# Mutations in a minibinder against an Asp23/Gls24 family protein

The target was an Asp23/Gls24 family envelope stress response protein.

Target sequence: MSKEMEDRNTHILYEKDKIGEVQIADEVVAIIAGLAATEVEGVDSMAGNITNELVGKLGMKNLSKGVKVTVTEEHVSVDLSLNMKYGYSIPAVSEKVQDKVKTAIENMTGLTVLEVNIKIAGVNMDENK

Starting binder sequence: SIVFVFKFADGTEIEFDLKKANREKGAKLFLKLLFRLEKKENPSSEMYRIIFRIGTNIMRALREIEENGEDTEEVRKLISEIRELMKELEALQ

All structures and binding effects described here were predicted by computer rather than measured.

## Mutant 1: E24A/A27R

The E24A/A27R mutant scored above the starting binder and became the reference, the design on which further mutations were made and judged. Binder Ala27, in helix 1, had touched only target Met108. The longer arginine lay along target Asn107, Met108, Thr109 and Gly110, while binder position 24 gave up a marginal contact. The wider coverage probably helped, although the pose shifted and neither mutation was tested alone.

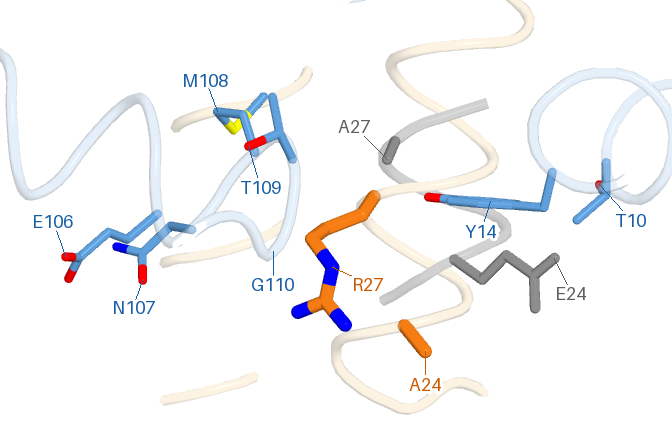
E24A/A27R near target Thr10 and Asn107 to Gly110, with old side chains gray, new ones orange and target residues blue. The close-ups each come from a single predicted structure, whose polar contacts are dashed; a bond that most other predictions lack is treated as absent in the text.

## Mutant 2: T56M

Computed binding went up with T56M, which was carried forward. Binder Thr56, in helix 2, had only grazed target Met108, whereas methionine rested against both Ala104 and Met108 in an adjusted pose. A long, flexible, nonpolar side chain apparently suited this hydrophobic patch better than a short polar one.

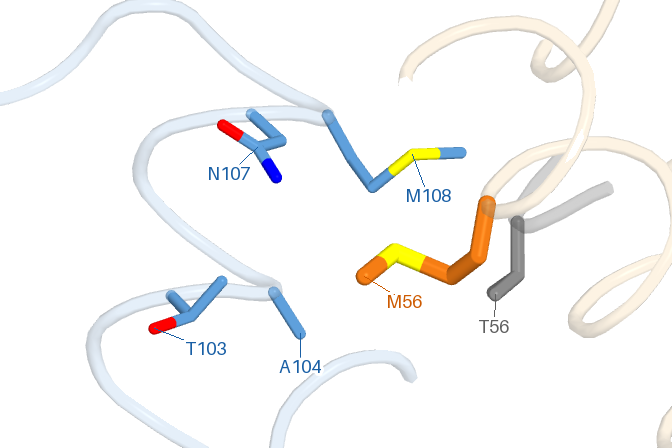
T56M beside target Thr103, Ala104, Asn107 and Met108.

## Mutant 3: K32E/R53K

K32E/R53K reduced predicted binding and was set aside. Binder Arg53 had formed a salt bridge with target Glu39, but lysine hardly reached that residue, and other contacts fell away as the binder moved. Binder position 32 had no stable partner in either form. The lost salt bridge was the likelier cause, suggesting that arginine's reach and shape mattered along with its charge.

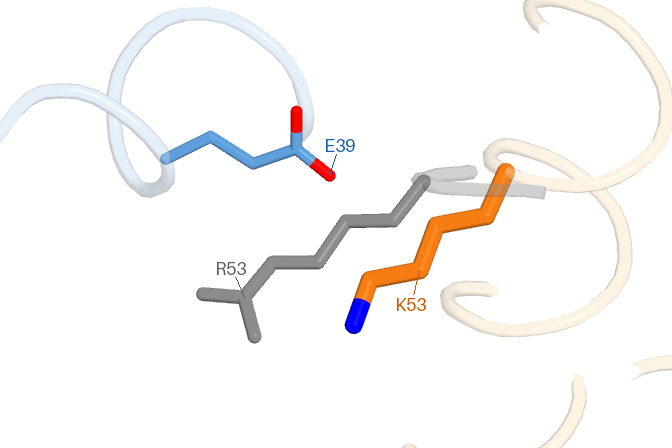
R53K beside target Glu39.

## Mutant 4: F30Q/L31V

F30Q/L31V scored far below the reference and was discarded. In helix 1, binder Phe30 had covered target Ile32 and Met108, and binder Leu31 had met target Val28. The mutant could not be placed reliably on the target, so its contacts were unknown. Making one side chain polar and shortening its neighbor plausibly undermined a hydrophobic anchor.

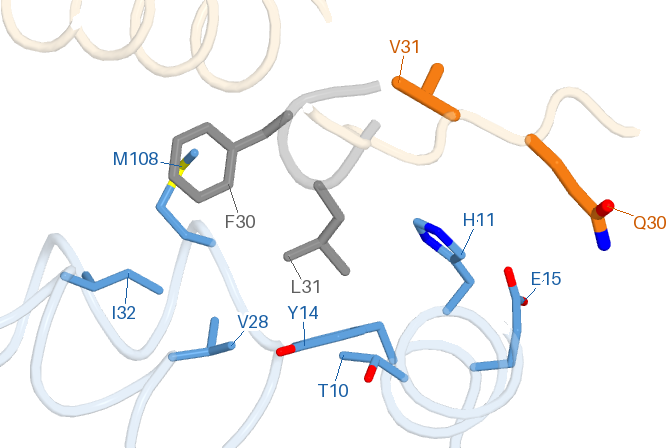
F30Q/L31V laid onto the earlier design's pose, near target Val28, Ile32 and Met108.

## Mutant 5: S44T/S45E

The modelled interaction got stronger with S44T/S45E, and both mutations were kept. Neither binder serine had engaged the target consistently. The new Thr44, in a loop, still did not, but Glu45 in helix 2 leaned on target Leu63, presumably through the nonpolar stem of its side chain. Either this contact or the accompanying shift in pose may have contributed.

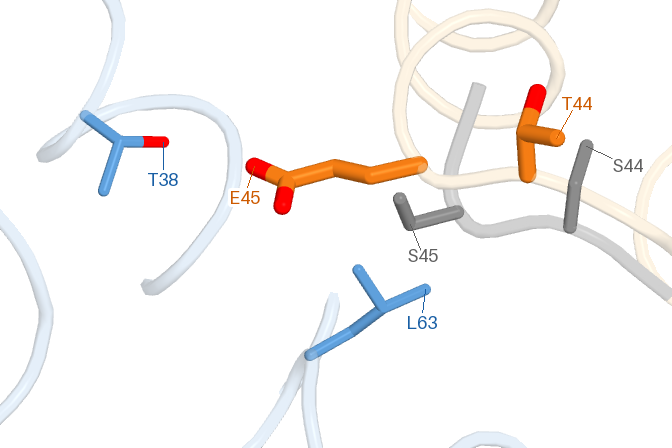
S44T/S45E near target Thr38 and Leu63.

## Mutant 6: R49Q/M59H

With R49Q/M59H, computed binding went down sharply, so the reference stood. Binder Arg49 had made hydrogen bonds to target Thr38 and the Leu35 backbone, plus a salt bridge to target Glu39. Of these bonds, neutral glutamine retained only the one to Thr38. Binder His59 gained a hydrogen bond to the target's Asn107 backbone, where methionine had made only glancing contact. The losses at position 49 probably dominated, though a penalty from histidine could not be excluded.

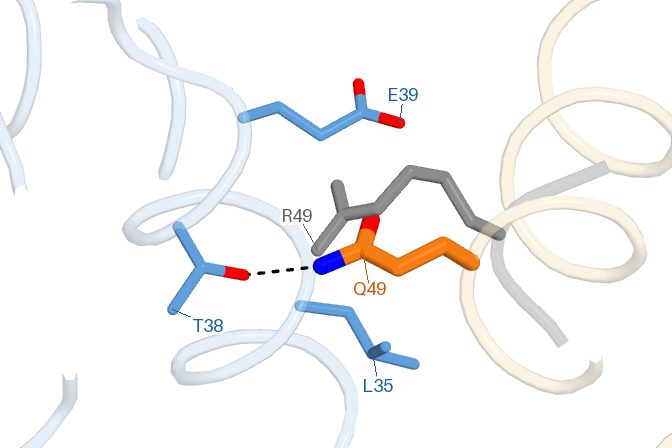
R49Q beside target Leu35, Thr38 and Glu39.

## Mutant 7: A24M/R27Q

A24M/R27Q weakened the modelled interaction and was not kept. Like arginine, binder Gln27 lay against target Met108 and Thr109, but its hydrogen bond went to the backbone of Met108 instead of Asn107. The pose shifted, and binder Phe35 left target Val28. Since binder position 24 had no lasting contact before or after, the shorter, uncharged glutamine was the more plausible cause.

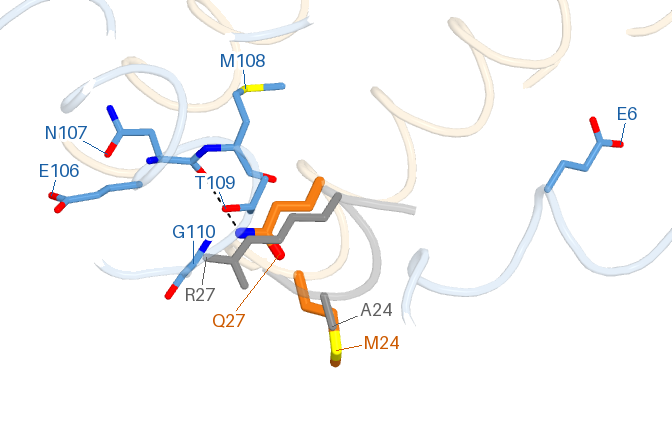
A24M/R27Q near target Glu6 and Asn107 to Gly110.

## Mutant 8: E45K/F52L

Predicted binding was reduced by E45K/F52L, and the pair was dropped. Binder Lys45 merely brushed target Leu35 and Leu63, whereas glutamate had rested on Leu63. Binder Phe52, in helix 2, had spanned target Leu35, Ala36, Glu39 and Ala104, but leucine met only Ile32 and Leu35. Poorer packing at either position could have accounted for the decline.

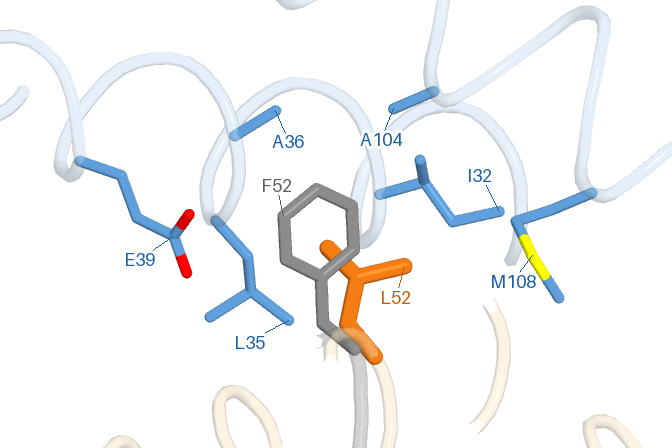
F52L among target Ile32, Leu35, Ala36, Glu39 and Ala104.

## Mutant 9: R36Q/K40S

R36Q/K40S improved predicted binding and became the reference. Neither binder position, 36 in helix 1 or 40 in the following loop, held a persistent target contact before or after. Nearby, binder Glu38 exchanged contact with target Leu58 for a hydrogen bond to the target's Met60 backbone. Any benefit from removing the two positive charges was presumably indirect.

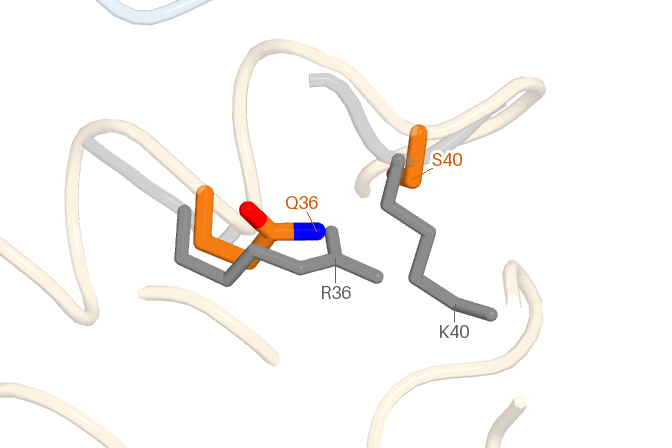
R36Q/K40S, with no target residue near enough to be drawn.

## Mutant 10: F52L

On its own, F52L scored below the reference and was rejected. Leucine again touched target Ile32 and Leu35 while giving up the ring's contacts with Ala36, Glu39 and Ala104. Binder Arg49 also lost its salt bridge to target Glu39. The mutation was thus unfavorable even without E45K, probably because leucine could not span the same surface.

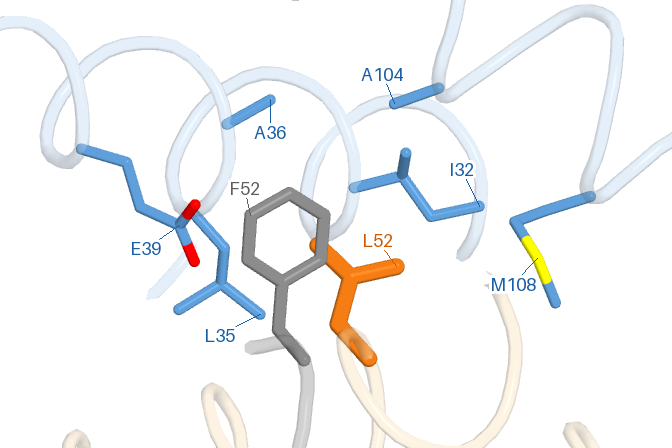
F52L beside target Ile32, Leu35, Ala36, Glu39 and Ala104.

## Mutant 11: F30M

The modelled interaction became much weaker with F30M, so binder Phe30 was retained. Methionine preserved the contact with target Met108 but not that with Ile32. Elsewhere, binder Arg27 and Glu38 lost their hydrogen bonds to the target backbone, and binder Leu34 parted from target Met60. The rigid phenyl ring may therefore have helped seat much of helix 1.

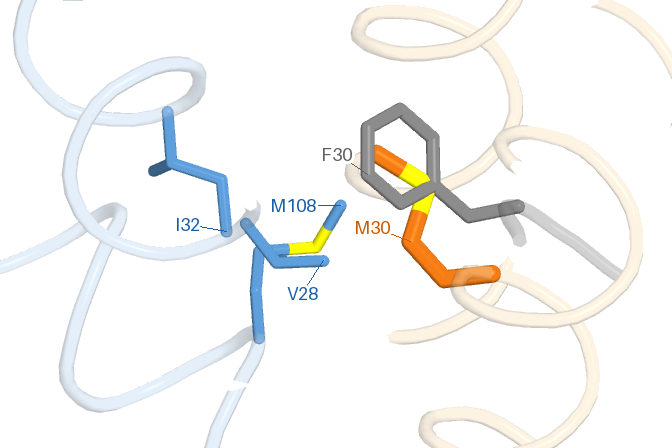
F30M near target Val28, Ile32 and Met108.

## Mutant 12: F52W

F52W greatly reduced predicted binding and was not adopted. Tryptophan kept contact with target Leu35 and Ala104, lost Ala36, added Ile32 and Met108, and formed a hydrogen bond to Glu39. However, the pose changed, costing binder Phe35 its contact with target Met60 and binder Glu38 its hydrogen bond there. Together with F52L, this suggested a site sized for phenylalanine, which leucine underfilled and tryptophan crowded.

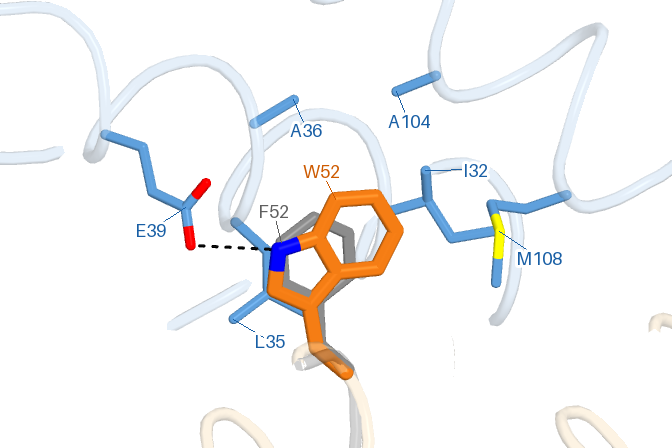
F52W near target Ile32, Leu35, Glu39, Ala104 and Met108, with the old binder laid onto the new pose.

## Mutant 13: E41I

E41I left predicted binding essentially unchanged, and the reference stayed in place. Neither glutamate nor isoleucine at this binder loop position settled against the target, which likely explained why trading a charge for a hydrophobic group mattered so little.

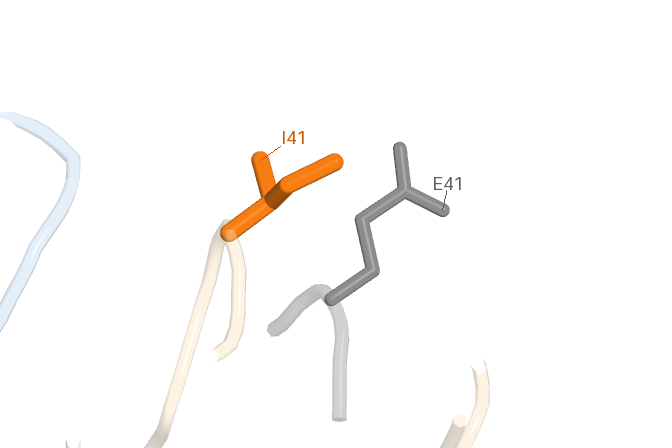
E41I, with no target residue close enough to show.

## Mutant 14: L34V

Computed binding went down with L34V, which was not carried forward. Binder Leu34, in helix 1, had rested on target Met60, but valine found no steady partner and the pose moved. Although also hydrophobic, valine was probably too short to cross the gap.

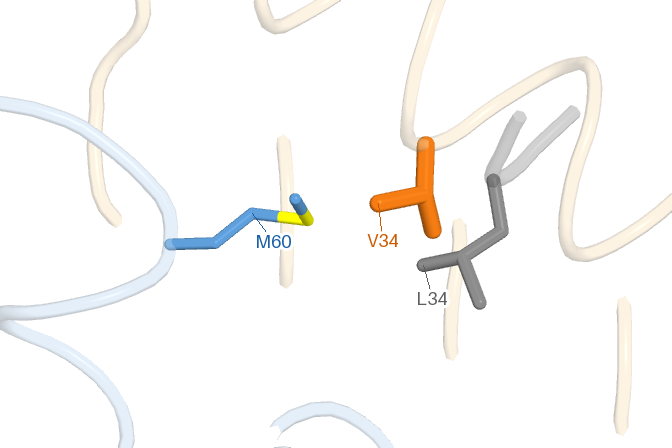
L34V beside target Met60.

## Mutant 15: R27W/F30W

The R27W/F30W mutant scored far below the reference and was set aside. Binder Trp27 still lay on target Met108 and Thr109 but lacked arginine's hydrogen bond to the Asn107 backbone. Binder Trp30 added target Val28 to the existing contacts with Ile32 and Met108. The bulky rings may have forced a less favorable pose, but their separate effects were unresolved.

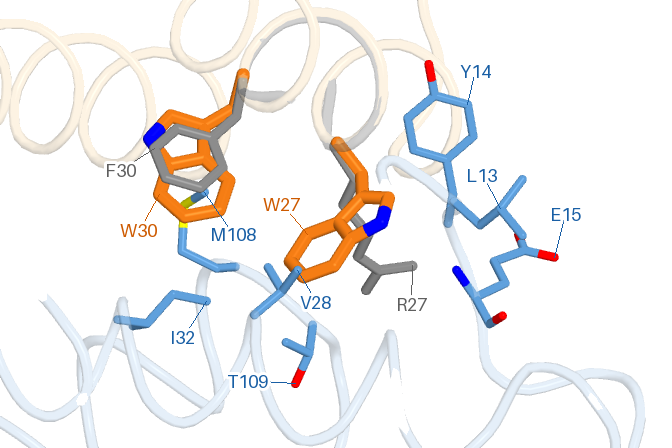
R27W/F30W near target Val28, Ile32, Met108 and Thr109, with the old binder laid onto the new pose.

## Mutant 16: R53Y

R53Y made the modelled interaction much weaker and was discarded. Tyrosine touched target Glu39 and formed a hydrogen bond to it, but could not reproduce the salt bridge of binder Arg53. In the altered pose, binder Phe35 left target Met60, and binder Glu38 and Arg49 lost hydrogen bonds to the target backbone. As with lysine at this position, the result pointed to the value of the salt bridge.

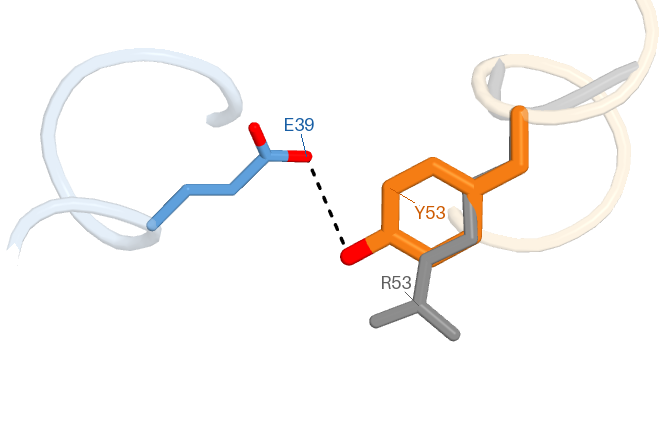
R53Y beside target Glu39, with the old binder laid onto the new pose.

## The final design: E24A/A27R/R36Q/K40S/S44T/S45E/T56M

Mutant 9 was the best design overall. It scored far above the starting binder, and its interface was predicted with confidence.

Final binder sequence: SIVFVFKFADGTEIEFDLKKANRAKGRKLFLKLLFQLEKSENPTEEMYRIIFRIGMNIMRALREIEENGEDTEEVRKLISEIRELMKELEALQ

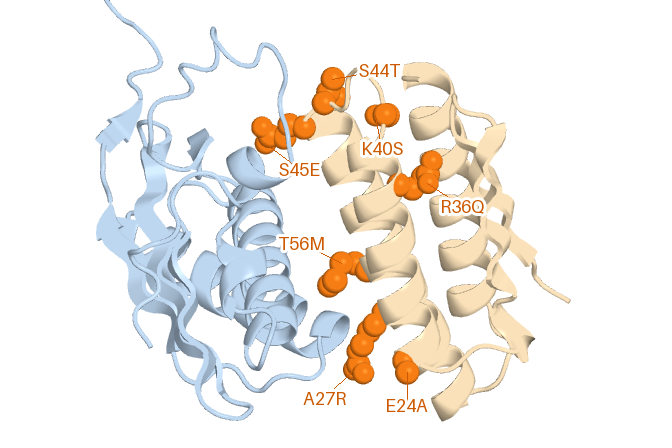
The final complex, with the target pale blue, the binder pale orange and side chains that differ from the start as orange spheres.

## What the predictions favored

On binder helix 1, the predictions favored a well-fitted hydrophobic face, with Phe30 against target Ile32 and Met108, Leu31 against target Val28, and Leu34 and Phe35 against target Met60. Binder Arg27 and Glu38 flanked this face with hydrogen bonds to the target backbone.

On helix 2, they favored Phe52 among target Leu35, Ala36, Glu39 and Ala104, the long nonpolar Met56 over target Ala104 and Met108, and arginines at binder positions 49 and 53 paired with target Glu39. Binder Glu45 and Tyr48 extended the interface to target Leu63, although Tyr48, like Phe35 and Glu38, was never varied. Outside the interface, binder Gln36 and Ser40 were preferred as a pair.

The changes expected to hurt were replacing the binder's Phe30, shrinking or enlarging Phe52, shortening Leu34, and giving up the salt bridges to target Glu39, with the evidence more direct for binder Arg53 than for Arg49. Larger aromatic rings sometimes touched more of the target, yet every mutant that introduced one scored far below its reference.